# Side-chain recognition of a DUF6894 protein by a nanobody

The target was a DUF6894 domain-containing protein from the Rhizobium/Agrobacterium group. Its binding site combined a helical surface rich in acidic residues with neighbouring strands and loops that offered both nonpolar and charged side chains. The binder was a 116-residue nanobody.

Target sequence: MPHYFFHLITADGTERDDEGINFPDLEKAKADAQSSLSEMASDDMAGGRATKYKGVEIADSQGNVVAKVNVNNSVN

Starting nanobody: QVQLVESGGGLVRTGGSLRLSCAASGSTFPILYAKWYRQAPGLQREWIATIYQKFSPRYASSVEGRFTGSRENEETVYLYLNNLEPEDTAVYYCEVRFAASDETYWGQGTQVTVSS

Predicted complex (target, then binder):
């Protein structure tokens, strides 16, 4: 099962995922990243905080960025 | 079959603490996020916290600094309730979404009662 890393891109830099997680495929990983970004935006709004993150970069085990998921972007 | 159980509620005095648990079983994939809500009688359900698998937890302003969420493992999250006040009295629910899934699950809720 492929192993992917989910790096959160913020205005202040990147919050790295040094552990990663196994997913059945990249499309599932993209969908999960999009769902998490949507929930974090909703949570931040409900908490009275400005959204400061731009998206998630999904990397493979070799460190290659294989997808980018933005807050309002369609997933490739 | 997926099962989701909240537990850890109870009766405590003002200033007391509780640990709520949201435990999932029967899923192939880990929890992607767990959202905690509470509902007092006659009020709308209020979001209070979210524990993410890969990202920092989020909290509502009403509980930030008093409540702390953590992920115990792939199937269980905790919500630590500290410095409880009577206004925290409510039924607490968790909503779980699993990785690689379109579905969310809710538990039956666990009652928290804070006495003066």
């Amino acid at each position: 099962m492929p192993h992917y890393f989910f790096h959160l891109i913020t205005a202040d830099g990147t919050e790295r995922d040094d552990e990663g997680i196994n997913f059945p495929d990249l499309e599932k990983a993209k969908a999960d990243a999009q769902s998490s970004l949507s929930e974090m935006a909703s949570d931040d709004m409900a908490g009275g905080r400005a959204t400061k993150y731009k998206g998630v970069e999904i990397a493979d085990s070799q460190g290659n960025v294989v997808a980018k998921v933005n807050v309002n972007n369609s997933v490739n | 079959q997926v099962q989701l159980v909240e537990s850890g509620g109870g009766l405590v005095r003002t200033g007391g603490s509780l640990r709520l648990s949201c435990a999932a079983s029967g899923s192939t994939f880990p929890i992607l996020y767990a959202k905690w809500y509470r509902q007092a009688p006659g009020l709308q359900r209020e979001w209070i916290a979210t524990i993410y698998q890969k990202f920092s937890p989020r909290y509502a302003s009403s509980v930030e600094g008093r409540f702390t969420g953590s992920r115990e493992n792939e199937e269980t999250v905790y919500l630590y309730l500290n410095n409880l006040e009577p206004e925290d009295t409510a039924v607490y629910y968790c909503e779980v979404r699993f990785a690689a899934s379109d579905e969310t699950y809710w538990g039956q809720g666990t009652q928290v009662t804070v006495s003066s």

Numbering runs sequentially along each chain and follows no antibody scheme. All structures and outcomes were computed, and none was confirmed by experiment. Each candidate carried one substitution in the nanobody and was compared with the template, the best design at that point.

## A100V

Ala100, in the nanobody's CDR3, lay against the target's Lys28 and hydrogen-bonded through its backbone to Asp32. Upon A100V, the complex was predicted to form about as readily. Valine kept these contacts and also reached the target's Phe23 and Pro24, but the extra surface brought no evident benefit. Alanine stayed.

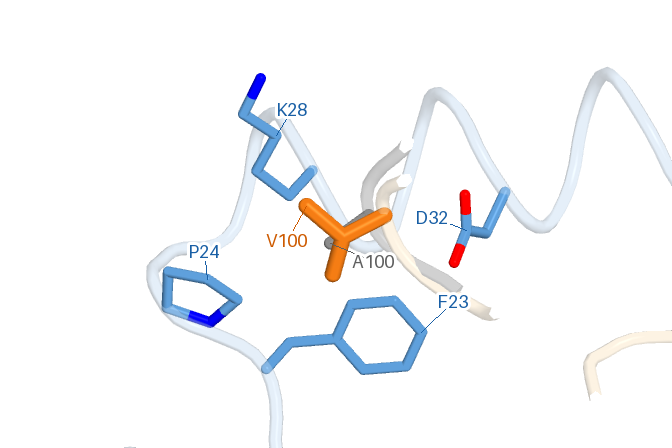
A100V near the target's Phe23, Pro24, Lys28 and Asp32, with the old side chain gray, the new one orange and target residues blue. In every panel, a dashed line is a polar contact in that particular model; the text counts only contacts that most of the models share.

## A99I

The neighbouring CDR3 residue, Ala99, touched the target's Phe23. A99I strengthened predicted binding. Isoleucine spanned both Ile21 and Phe23 of the target, while the nanobody's Phe29 and Gln53 gained contacts with target Met1 and Ile21, respectively. The longer side chain probably filled space that alanine had left open along this loop. This candidate became the template.

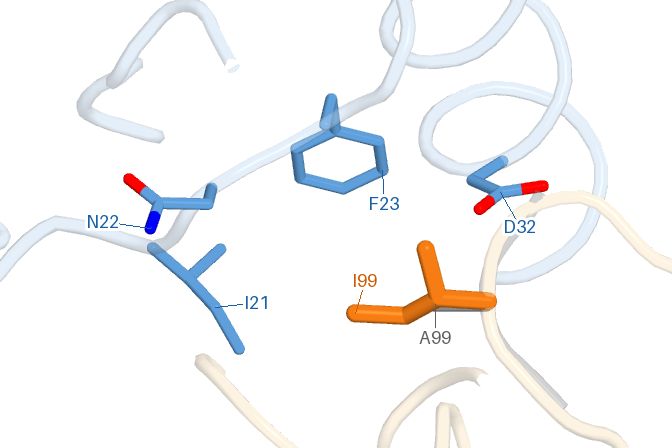
A99I beside the target's Ile21, Asn22, Phe23 and Asp32.

## Y52N

Tyr52, in CDR2, rested against the target's Ser36, Glu39 and Met40, and hydrogen-bonded to Asp43 and the backbones of Glu39 and Met40. Incorporating Y52N sharply reduced predicted affinity. Asparagine only grazed Ser36, and the nanobody's Lys54 lost its salt bridge to target Asp17. The small amide apparently could replace neither the ring's surface nor the reach of its hydroxyl, and it was rejected.

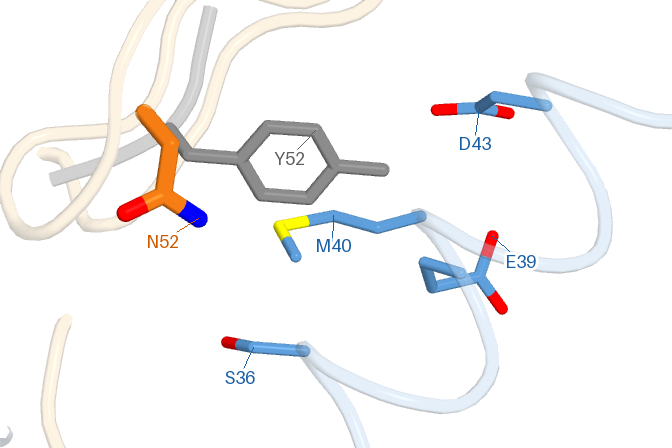
Y52N with the target's Ser36, Glu39, Met40 and Asp43.

## I99Y

The template's Ile99 lay across the target's Ile21 and Phe23. With I99Y, modelled binding worsened. Tyrosine retained both partners and extended to Asp32, but the nanobody's Tyr52 lost touch with target Ser36. A rigid ring may have been too bulky here, shifting the interface nearby. Isoleucine was retained.

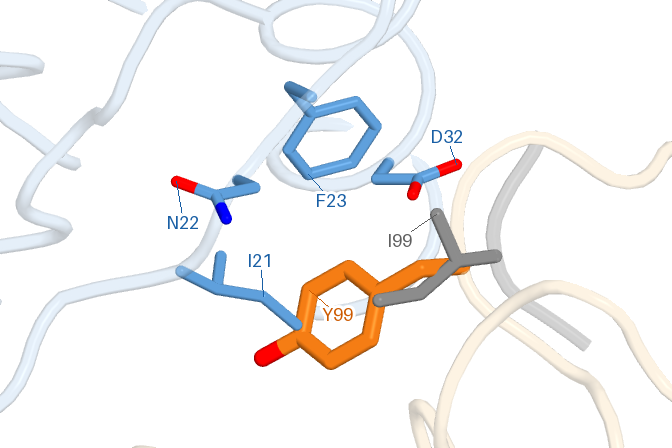
I99Y beside the target's Ile21, Asn22, Phe23 and Asp32.

## I99Q

I99Q placed a polar amide where the nanobody's isoleucine met the target's Ile21 and Phe23. The computed effect on binding was essentially neutral. Glutamine gave up Ile21, kept Phe23 and hydrogen-bonded to the backbone of target Asn22. That bond plausibly offset the lost nonpolar contact, and the template stood.

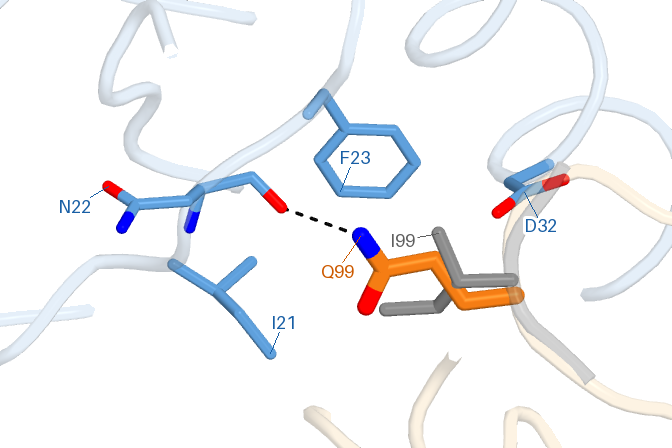
I99Q and the target's Ile21, Asn22, Phe23 and Asp32.

## L32T

Leu32, in the nanobody's CDR1, leaned on the target's Asp32. Upon L32T, the modelled complex formed far less readily. Threonine hydrogen-bonded to that aspartate, but the nanobody lost the salt bridge from Lys54 to target Asp17 and the hydrogen bond from Arg97 to target Ser35. Leucine's bulk may have helped seat the surrounding loops, so that a polar partner for the acid was a poor exchange. Leucine stayed.

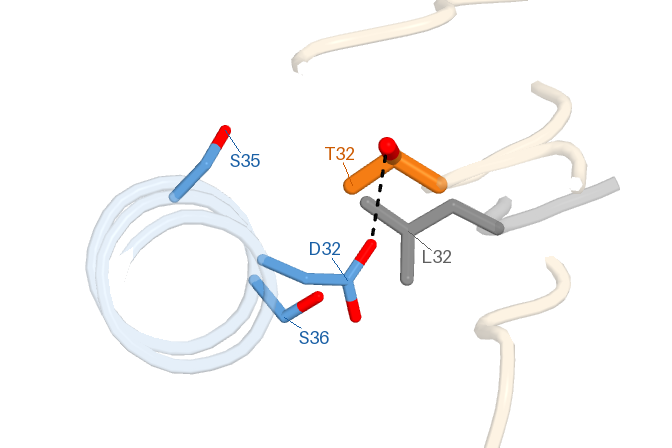
L32T facing the target's Asp32, Ser35 and Ser36.

## K54Y

Lys54, in CDR2, ran alongside the target's Phe6, Asp17, Gly20 and Ile21, formed salt bridges with Asp17 and Glu19, and hydrogen-bonded to the Gly20 backbone. K54Y weakened predicted binding. Tyrosine settled among the target's Phe6, Ile21 and Phe23 but made none of those polar interactions. Nonpolar contact seemingly could not make up for a well-placed amino group, and lysine was kept.

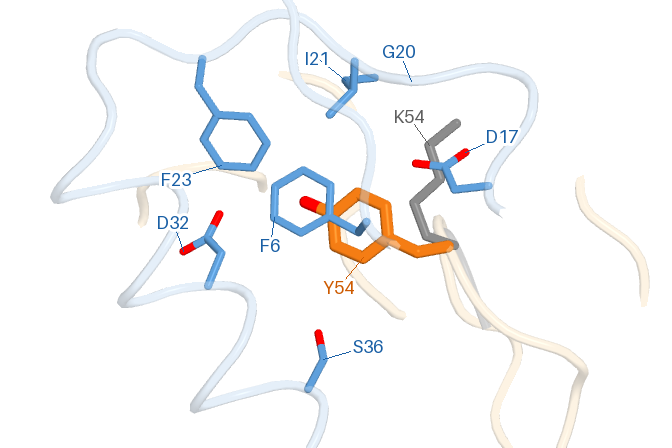
K54Y among the target's Phe6, Asp17, Gly20, Ile21, Phe23, Asp32 and Ser36.

## I99M

I99M offered an unbranched, flexible alternative to the CDR3 isoleucine that touched the target's Ile21 and Phe23. Incorporating it left predicted affinity about the same. Methionine reached both residues, although the nanobody's Phe29 and Ala100 lost contact with target Met1 and Pro24, respectively. The position appeared to accept various medium-sized, nonaromatic side chains. Ile99 remained in the template.

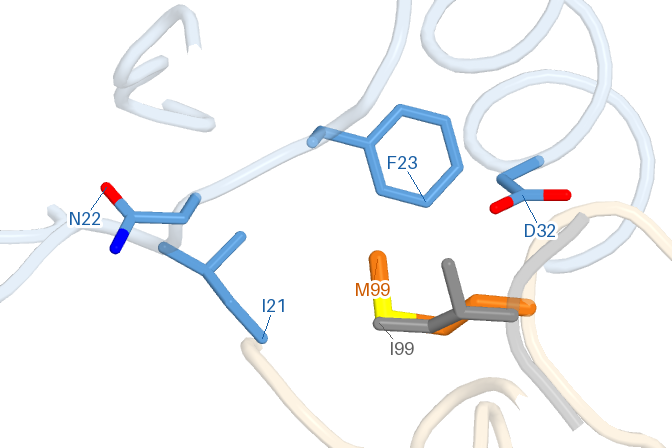
I99M next to the target's Ile21, Asn22, Phe23 and Asp32.

## Y33N

Tyr33, in CDR1, lay against the target's Glu39. For Y33N, the prediction was much poorer binding. Asparagine hydrogen-bonded to target Ser36 and Glu39, and the salt bridge to Glu39 passed from the nanobody's Lys35 to its Arg97. Its Tyr52 also lost contact with target Ser36. The ring had probably helped organize these neighbours in a way that new hydrogen bonds could not, and the candidate was dropped.

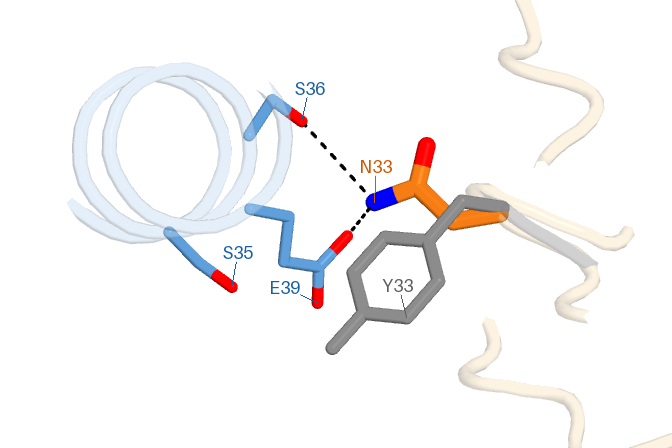
Y33N with the target's Ser35, Ser36 and Glu39.

## R58N

Arg58, in CDR2, touched the target's Met40 and Asp43 and formed a salt bridge with Asp44. R58N was computed to be strongly unfavorable. Asparagine hydrogen-bonded to target Asp44 and Arg49, but the salt bridge was gone and the nanobody's Tyr52 slipped away from target Glu39. This acidic stretch of helix likely called for a long, positively charged partner. The template was unchanged.

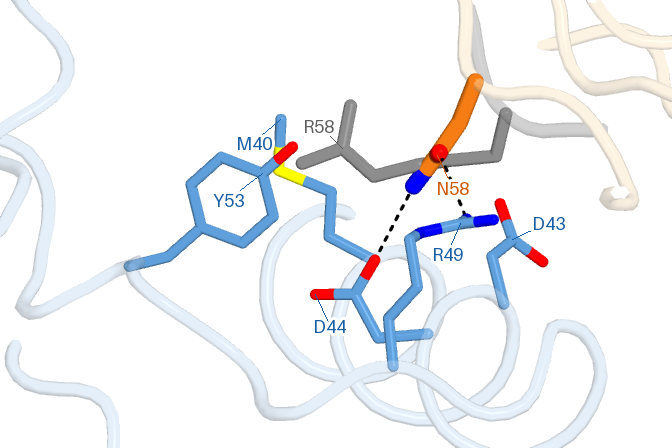
R58N near the target's Met40, Asp43, Asp44, Arg49 and Tyr53.

## Y52R

Y52R put a cation in place of the CDR2 tyrosine that engaged the target's Ser36, Glu39, Met40 and Asp43. Upon this substitution, the complex was expected to form far less readily. Arginine made a salt bridge with Glu39 but reproduced none of tyrosine's hydrogen bonds, and the nanobody's Phe29 and Pro30 lost their contacts with target Pro24 and Ile21. Shape seemed to matter more here than complementary charge, and tyrosine stayed.

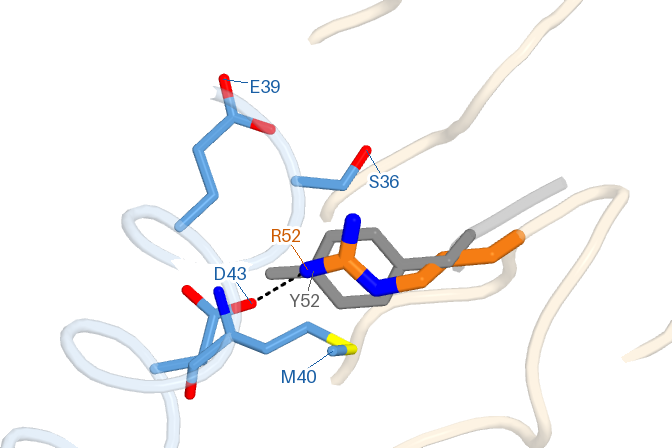
Y52R facing the target's Ser36, Glu39, Met40 and Asp43.

## R58Q

R58Q exchanged the nanobody arginine that touched the target's Met40 and Asp43 and paired with Asp44 for an amide longer than asparagine. It greatly weakened predicted binding. Glutamine touched Asp43 and hydrogen-bonded to Asp44 and the Met40 backbone, while the nanobody's Tyr52 again lost its bond to the backbone of target Glu39. With both neutral amides faring badly, arginine's charge and reach seemed the likeliest missing features. Arg58 was retained.

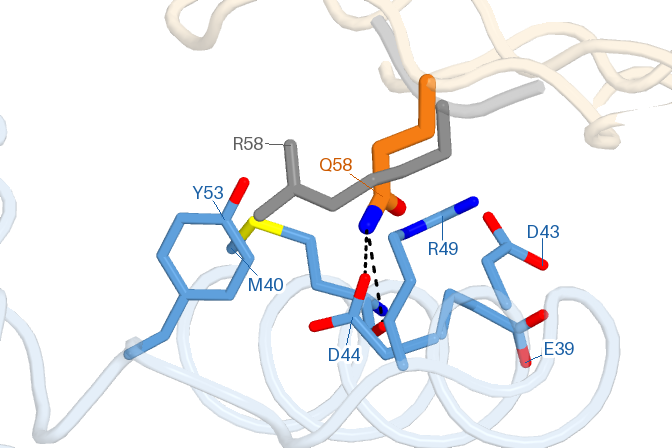
R58Q among the target's Glu39, Met40, Asp43, Asp44, Arg49 and Tyr53.

## R97K

Arg97, in CDR3, hydrogen-bonded to the target's Ser35. Incorporating R97K boosted predicted affinity. Lysine rested against Ser35 and formed a salt bridge with target Asp32, although the nanobody's Lys54 lost its pairing with target Glu19. Since both residues are cationic, the gain probably came from better placement of the charge. The template now carried A99I+R97K.

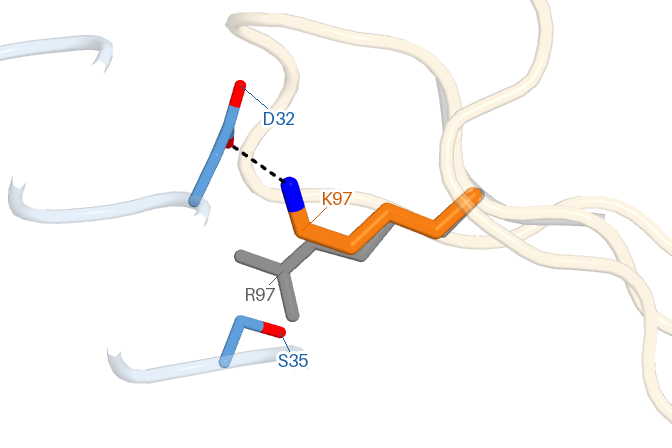
R97K beside the target's Asp32 and Ser35.

## A100V with Lys97 and Ile99

In this template, the nanobody's Ala100 touched the target's Pro24 and Lys28 and kept its backbone bond to Asp32. When A100V was introduced here, modelled binding worsened. Valine reached no new partner, and the nanobody's Lys97 lost contact with target Ser35, though its Lys54 regained Glu19 on the target. A substitution that had been neutral earlier may have had less room in the altered CDR3. Alanine was kept.

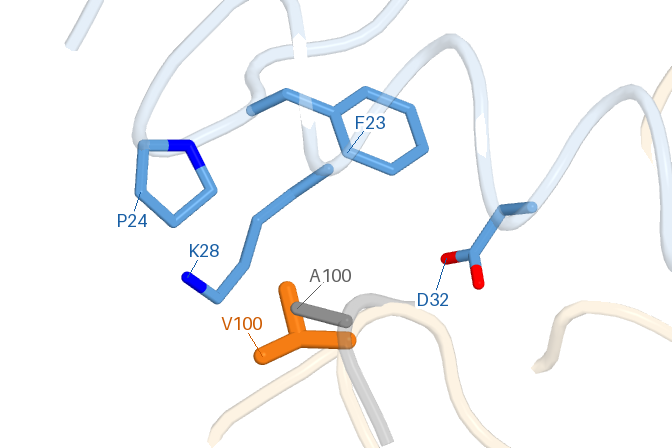
A100V near the target's Phe23, Pro24, Lys28 and Asp32.

## Y52N with Lys97 and Ile99

The nanobody's Tyr52 still engaged the target's Ser36, Glu39, Met40 and Asp43. In this setting, Y52N was predicted to be highly unfavorable. Asparagine hydrogen-bonded to Ser36 but left the other partners unattended, and the nanobody's Pro30 lost contact with target Ile21. The short side chain again seemed unable to span the helical surface, and the template stood.

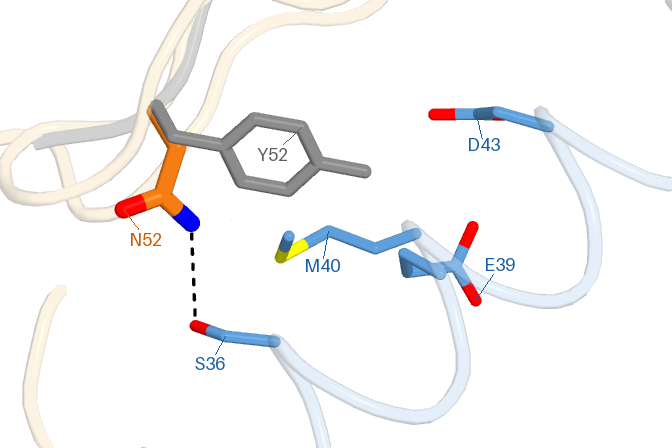
Y52N with the target's Ser36, Glu39, Met40 and Asp43.

## K54R

The template's Lys54 touched the target's Phe6, Asp17, Gly20 and Ile21, with a salt bridge to Asp17 and a hydrogen bond to the Gly20 backbone. Upon K54R, the modelled complex formed less readily. Arginine paired with both Asp17 and Glu19 but lacked the backbone bond, and the nanobody's Lys97 lost contact with target Ser35. Tyrosine had forfeited the same bond, suggesting that lysine's fit mattered beyond its charge. Lysine stayed.

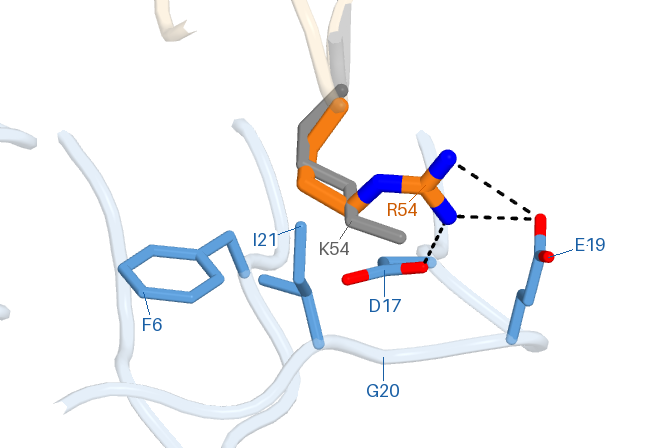
K54R among the target's Phe6, Asp17, Glu19, Gly20 and Ile21.

## Y52R with Lys97 and Ile99

Y52R again replaced the nanobody tyrosine that lay along the target's Ser36, Glu39 and Met40 and bonded to Asp43. It severely weakened predicted binding. Arginine made only a salt bridge to Glu39, and the nanobody's Lys54 left target Asp17 and paired with Asp32 instead. Losing the ring apparently unsettled CDR2 as a whole, and the candidate was rejected.

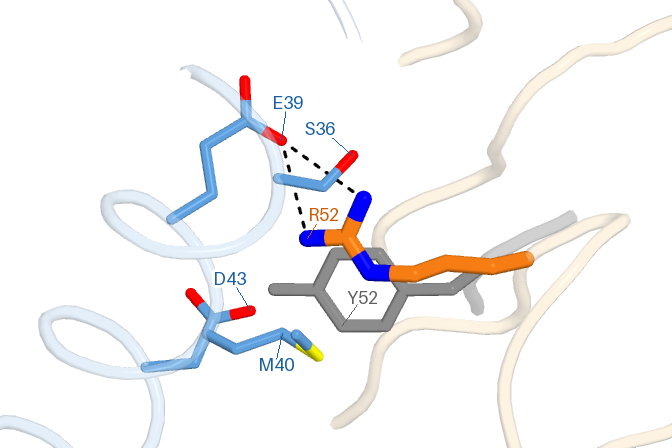
Y52R facing the target's Ser36, Glu39, Met40 and Asp43.

## The final design

The best design overall carried A99I+R97K, both in CDR3. It was predicted to bind far better than the starting nanobody, and its interface was modelled with confidence.

Final nanobody: QVQLVESGGGLVRTGGSLRLSCAASGSTFPILYAKWYRQAPGLQREWIATIYQKFSPRYASSVEGRFTGSRENEETVYLYLNNLEPEDTAVYYCEVKFIASDETYWGQGTQVTVSS

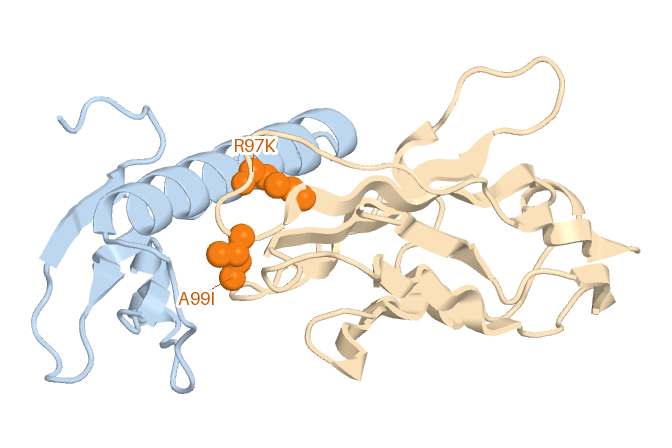
The final complex, with the target pale blue, the nanobody pale orange and the side chains that differ from the start as orange spheres.

## What the target wants from a binder

Along the target's acidic helix, the predictions favored keeping the nanobody's Tyr52 across Ser36 to Asp43, its Tyr33 against Glu39, its Leu32 against Asp32 and its Arg58 paired with Asp44. Every replacement tried at these positions carried a large computed penalty. The nanobody's Lys35, which paired with target Glu39 and Asp43, and Phe55, which met target Phe6, Leu8, Met40 and Val56, also lay in the interface but were never varied.

Lysine was preferred at nanobody position 54, where it reached the target's Asp17 and Gly20 backbone, and at 97, where it reached Asp32. Position 99 favored a medium-sized side chain beside target Phe23, with isoleucine, methionine and glutamine about equal. Alanine sufficed at 100.

The predictions argued against small polar replacements for the large side chains on the helix, tyrosine at nanobody positions 54 and 99, arginine at 52 and 54, and valine at 100 in the remodelled CDR3. A new hydrogen bond or salt bridge was seldom enough when it came at the expense of a side chain that already fitted.